# Side-chain swaps in a minibinder against a bacterial NUDIX hydrolase

A loop proline, close to a pair of histidines, was the landmark of this site on a bacterial NUDIX hydrolase. An 85-residue minibinder surrounded it with aromatic side chains. All structures and outcomes described here were computed, and no affinity was measured.

Target sequence: MSLYDDAVLVLKGYEGQDELRQAYLDHLAAHSDGMWKACQDGHITASALVIDPERGRVLLTLHKKLRMWLQMGGHCEPDDATVAQAALREATEESGIAGLTLLSGGPVRLDRHHTPCAWHLDVQYAAVAPGGAVEAISDESLDLRWFAYDEVADVADESVVRLLDATRARL

Starting binder: QNFNAGLPLSDQKRQLKRFIMGFGLDPDFKFDEAEFRKHLQRGFGGVNLTVADFEEVKSQFPEEFIKEYSDAFKVMKEFFKELEQ

Structure prediction before any mutation:
């Protein structure tokens, strides 16, 4: 099964945001390259909010130029077998945490936004850190910090807050 | 069709913020006025945002970031002025 086929199945199984979900499905039907950055009309991206529910906290990465705390994510790669694996790969690379596992039940949220290069059709997961996990700044991380859930609105924009709220509703 | 034009105003502002964040998040972003205007039209043609709304969103970014992408911000201001008319 291709990454494209996986994305279609993931979206068909996704509950909620029905109009946005259908817009993602319509986009993929219209663009055979819709999983890839080369599709300038828009393409799927994958992200994950890394959480530690036992301690009620979330791991965010600081973007140096923007000075904003963000969840982890990026573009799919040819070797990603599924959208979930793309999200988990990004979260693992950016956090340095081994043994992250995605929260069951598939994506927690869809979020679409236009960039100067394309529409990003983001598929957002939650990734649970194992007990005793130690995060590490990697070559792909600028700065990492754990925030209590109630601190996130003070440091991150509403898109991260909405992702956290959707994540917590699934816990 | 333009997805953003169907959103409430607060969500249109959030989408504009996310668009501007893309200058910094996309390592391949290079300002080209013709392409940039094309993406502005695709994303924000028909929205209800004013120049004042644009300035409000712009003010949320660091001063160094605004300076670095000043050509893009200049084109955006022109775009929203024209859109208001």
């Amino acid at each position: 099964m291709s990454l494209y086929d996986d994305a279609v199945l993931v979206l068909k199984g996704y509950e909620g945001q029905d109009e946005l979900r259908q817009a993602y499905l319509d986009h993929l039907a219209a663009h055979s390259d819709g999983m890839w950055k080369a599709c300038q009309d828009g393409h799927i991206t994958a992200s994950a909010l890394v959480i530690d529910p036992e301690r009620g906290r979330v791991l965010l990465t600081l973007h140096k130029k923007l000075r904003m705390w963000l969840q982890m994510g990026g573009h799919c790669e040819p070797d990603d077998a599924t959208v979930a694996q793309a999200a988990l790969r990004e979260a693992t690379e950016e956090s340095g945490i081994a043994g992250l596992t995605l929260l069951s039940g598939g994506p927690v949220r869809l979020d679409r936004h236009h960039t100067p290069c394309a529409w990003h059709l983001d598929v957002q997961y939650a990734a649970v850190a194992p007990g005793g996990a130690v995060e590490a700044i990697s070559d792909e991380s600028l700065d990492l910090r754990w925030f209590a859930y109630d601190e996130v609105a003070d440091v991150a924009d509403e898109s991260v807050v909405r992702l956290l709220d959707a994540t917590r509703a699934r816990l | 069709q333009n997805f953003n034009a169907g959103l409430p105003l607060s969500d249109q502002k959030r989408q504009l913020k996310r668009f501007i964040m893309g200058f910094g998040l996309d390592p391949d972003f290079k300002f080209d006025e013709a392409e940039f205007r094309k993406h502005l039209q695709r994303g924000f043609g028909g929205v209800n945002l004013t120049v004042a709304d644009f300035e409000e969103v712009k003010s949320q970014f660091p001063e160094e970031f605004i300076k670095e992408y000043s050509d893009a911000f200049k084109v955006m201001k022109e775009f929203f002025k024209e859109l208001e008319q």

Each variant was made from the baseline, meaning the best design up to that point, and compared with it. All swaps were in the binder.

1. With P62F, the binder was predicted to perform like the baseline. Its loop residue Pro62 lay against target Leu66 and Arg67. Phenylalanine kept both contacts and reached target Lys65, but binder Phe65 lost that same lysine, so the gain and loss may have cancelled. Proline stayed.

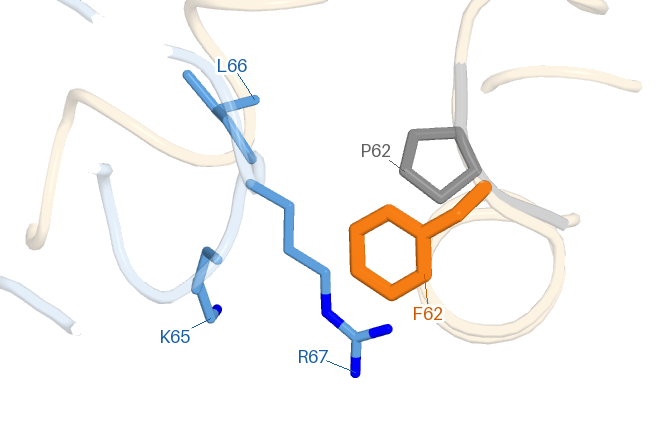
P62F beside target Lys65, Leu66 and Arg67, with the old side chain gray, the new one orange and target residues blue. Here and below, any dashes link polar atoms that lie close in one sampled model; some don't hold up in repeat predictions, and the text doesn't count them.

2. The R18K variant was expected to be better able to bind. In the binder's first helix, lysine kept arginine's salt bridge to target Asp111 and its packing against His113, while giving up a hydrogen bond to His113 and contact with Ser159. Those losses did not explain the gain, though a slimmer side chain may have fitted more easily. R18K entered the baseline.

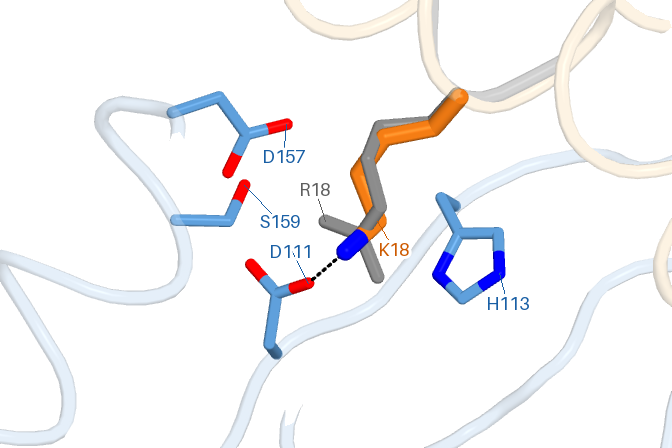
R18K among target Asp111, His113, Asp157 and Ser159.

3. R42D yielded a binder modelled as equivalent to the baseline. Arg42, in the binder's second helix, only grazed target Gln40, Asp41, His114 and Trp119, and aspartate grazed the last two. Such light contact probably explained why reversing the charge mattered little. The swap was not kept.

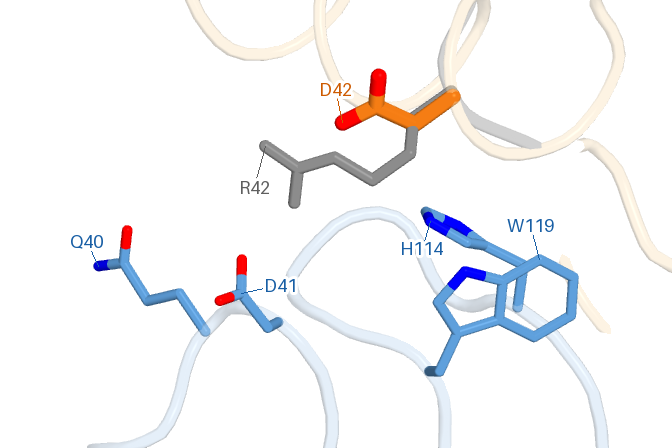
R42D near target Gln40, Asp41, His114 and Trp119.

4. K18R+P62S underperformed the baseline in the prediction and was set aside. Arginine recovered its hydrogen bond to target His113 and its contact with Ser159, while serine lost proline's hold on target Leu66 and Arg67. Arginine had already ranked below lysine, so serine's share of the decline was uncertain.

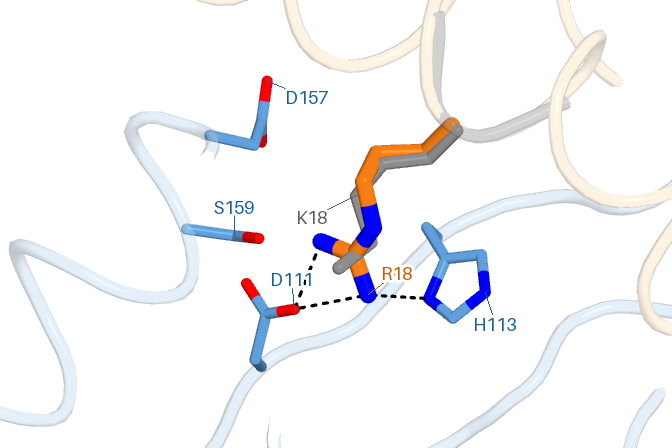
K18R with target Asp111, His113, Asp157 and Ser159.

5. K18L was computed to leave the binder about as able to bind as before. Leucine still rested against target His113 but could not pair with Asp111, and binder Arg14 gained contact with target Arg162. The salt bridge from position 18 therefore seemed dispensable in this background. Lysine remained.

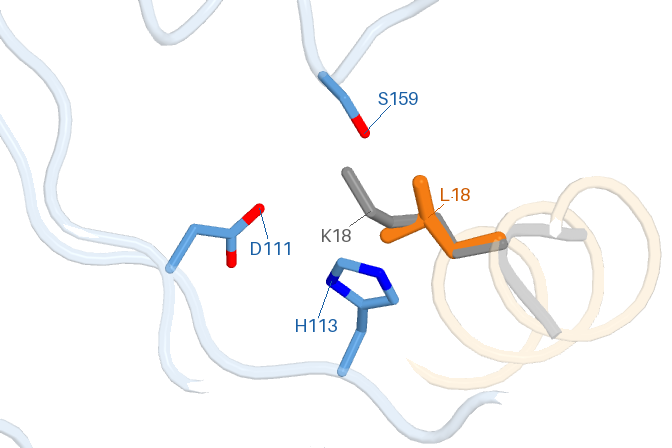
K18L beside target Asp111, His113 and Ser159.

6. P62D gave a looser predicted binder and was dropped. Aspartate formed a salt bridge with target Arg67 at the expense of proline's packing against Leu66 and Arg67. Since phenylalanine had preserved that packing and been tolerated, nonpolar contact appeared more valuable here than a charge pair.

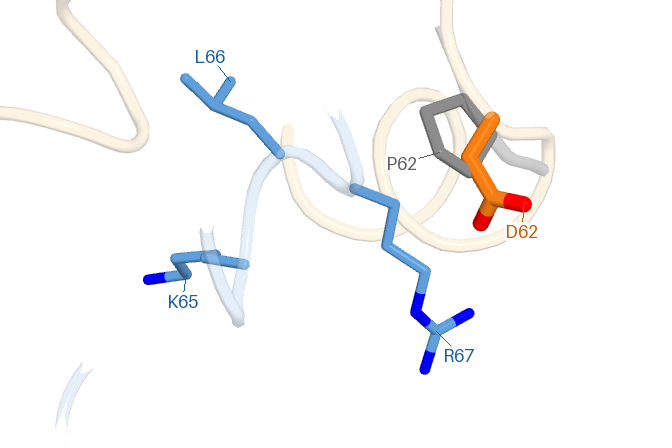
P62D facing target Lys65, Leu66 and Arg67.

7. With R42N, the modelled binder performed like the baseline, which stayed unchanged. Asparagine replaced arginine's glancing contacts with a hydrogen bond to target His114. That bond may only have repaid the cost of taking both polar groups away from water.

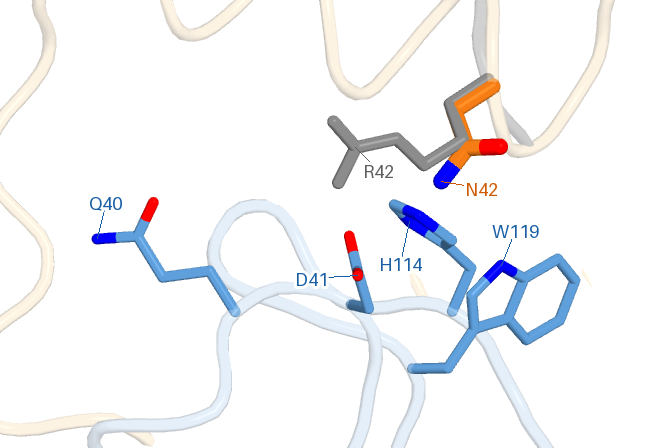
R42N alongside target Gln40, Asp41, His114 and Trp119.

8. The R14L variant was predicted to bind better. In the baseline's first helix, Arg14 formed a salt bridge with target Asp111 and a hydrogen bond with Ser159, but also sat near the positive charge of target Arg162. Leucine gave up both bonds and settled against target Glu158 and Ser159. Relief of repulsion, together with the new packing, plausibly outweighed the loss. R14L was carried forward.

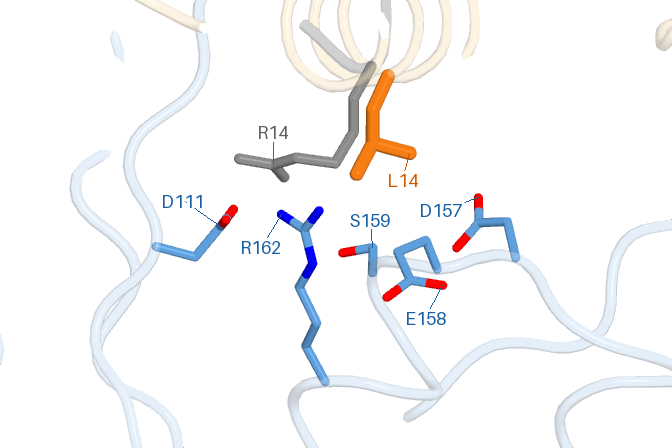
R14L among target Asp111, Glu158, Ser159 and Arg162.

9. Q15I yielded a binder expected to hold the target more loosely. Binder Gln15, in the first helix, hydrogen-bonded to the backbone of target Arg112 and lay against His113. Isoleucine made no lasting contact, presumably because it lacked both the reach and the amide. Glutamine was retained.

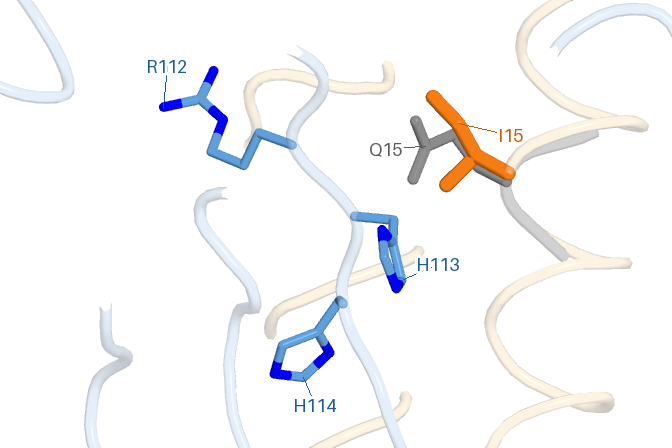
Q15I opposite target Arg112, His113 and His114.

10. F23I+R42I was computed to outperform the baseline. In the first helix, isoleucine at 23 only brushed target Pro116, where phenylalanine had packed. At 42, arginine by then rested on target His114, and isoleucine covered both His114 and Trp119. Binder His39 also gained hydrogen bonds to target His114. A nonpolar side chain could suit those two rings, but neither swap was tested alone, so the credit belonged to the pair. Both were kept.

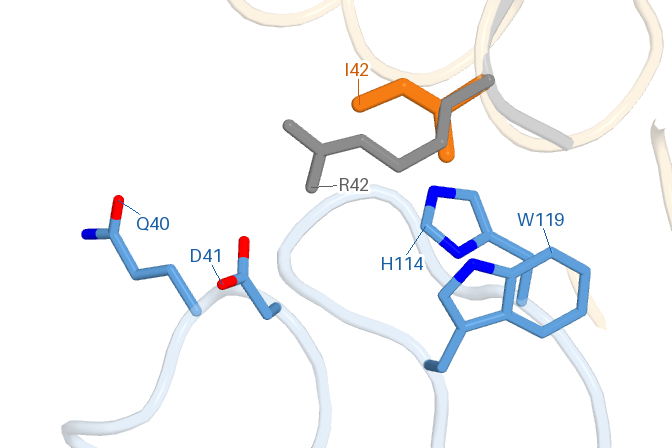
R42I with target Gln40, Asp41, His114 and Trp119.

11. The E35T variant was expected to bind about as well as the baseline and was not adopted. Glu35, in the binder's second helix, had no stable target contact, and threonine merely skimmed target Pro116, suggesting a peripheral position. Binder Asn4 lost contact with target Trp119 at no evident cost.

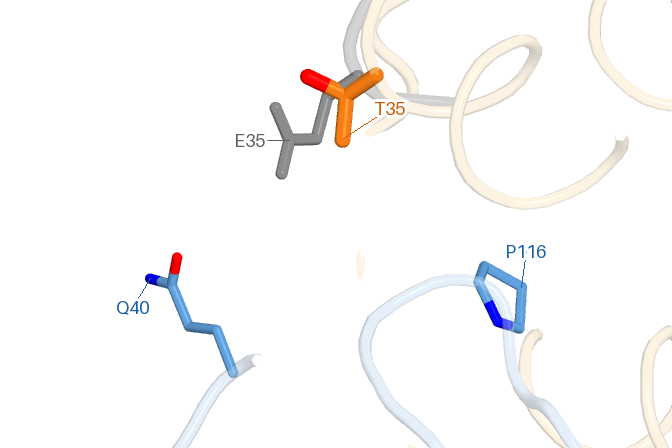
E35T near target Gln40 and Pro116.

12. L14H+Q15D produced a looser binder in the model and was discarded. Histidine reduced leucine's packing against target Glu158 to a light touch, and aspartate lost glutamine's contacts with target Arg112 and His113. Binder Lys17 and Lys18 also lost their respective salt bridges to target Asp157 and Asp111. A new negative charge may have suited this acidic neighbourhood poorly, though the two swaps were not separated.

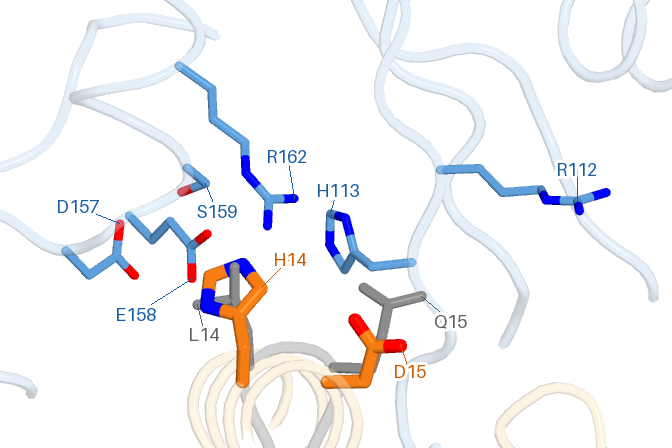
L14H+Q15D beside target Arg112, His113, Asp157, Glu158 and Ser159.

13. With F19G, the binder was predicted to underperform the baseline. Phe19, in its first helix, spread across target His114, Thr115 and Pro116, which glycine scarcely reached. Binder Ile42 also lost contact with target Trp119. Removing the ring probably left a hollow, and glycine tends to destabilize helices. Phenylalanine stayed.

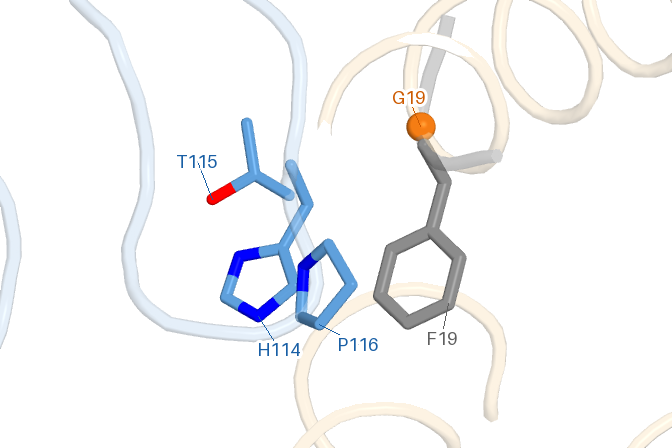
F19G facing target His114, Thr115 and Pro116.

14. G43D was computed to leave the binder less able to bind. Gly43, in the binder's second helix, lightly touched target His114 and Trp119. Aspartate packed against that histidine and hydrogen-bonded to it, but binder His39 lost its backbone hydrogen bond to target His114 and its contact with Cys117. Binder Asn4 also parted from target Trp119. The added side chain may have crowded its neighbours, and glycine was kept.

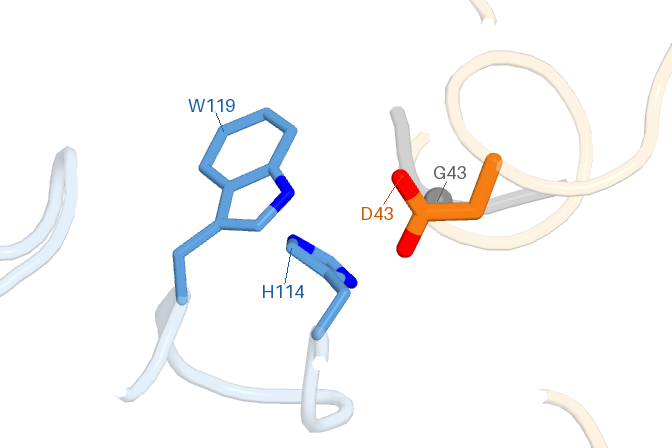
G43D next to target His114 and Trp119.

15. F19W+I42Q yielded weaker predicted binding and was rejected. Tryptophan kept phenylalanine's packing and added hydrogen bonds to target His114 and the Thr115 backbone. Glutamine lost isoleucine's packing against target His114 and Trp119, while binder His39 lost its hydrogen bonds to that histidine. The larger ring, the polar glutamine or both could have been responsible.

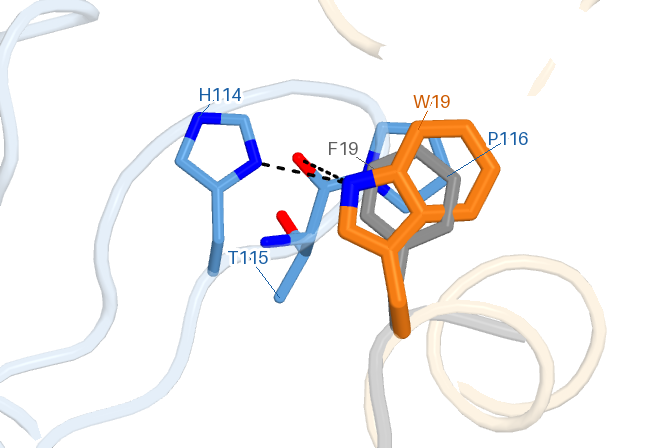
F19W against target His114, Thr115 and Pro116.

The best design carried R14L+R18K+F23I+R42I. It ranked far above the start, and its interface was predicted with confidence.

Final binder: QNFNAGLPLSDQKLQLKKFIMGIGLDPDFKFDEAEFRKHLQIGFGGVNLTVADFEEVKSQFPEEFIKEYSDAFKVMKEFFKELEQ

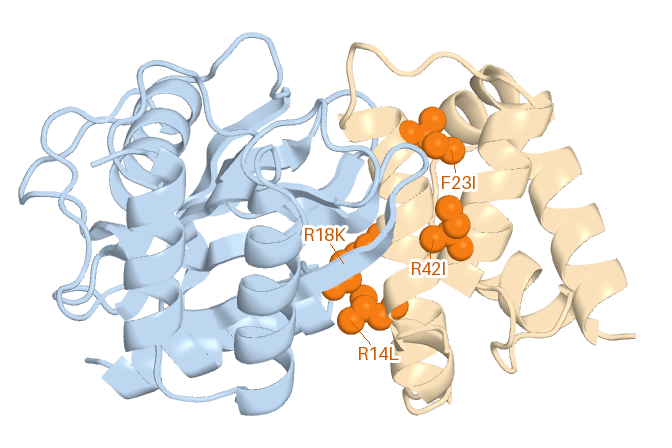
The final complex, with the target pale blue, the binder pale orange and side chains that differ from the start as orange spheres.

The predictions favored nonpolar cover for the target stretch from His114 to Trp119, including Pro116. On the binder, this meant phenylalanine at 19, isoleucine at 42 (tested only together with Ile23), and glycine at 43 beside the hydrogen-bonding His39. Along the first helix, they favored leucine over arginine at 14, near target Arg162, glutamine at 15 to reach the target backbone, and lysine or leucine over arginine at 18. At 62, proline or phenylalanine suited target Leu66 and Arg67.

They disfavored stripping the ring from 19, replacing the amide at 15, and placing aspartate at 43 or 62. An added hydrogen bond or salt bridge did not improve predicted binding where existing packing was lost with it.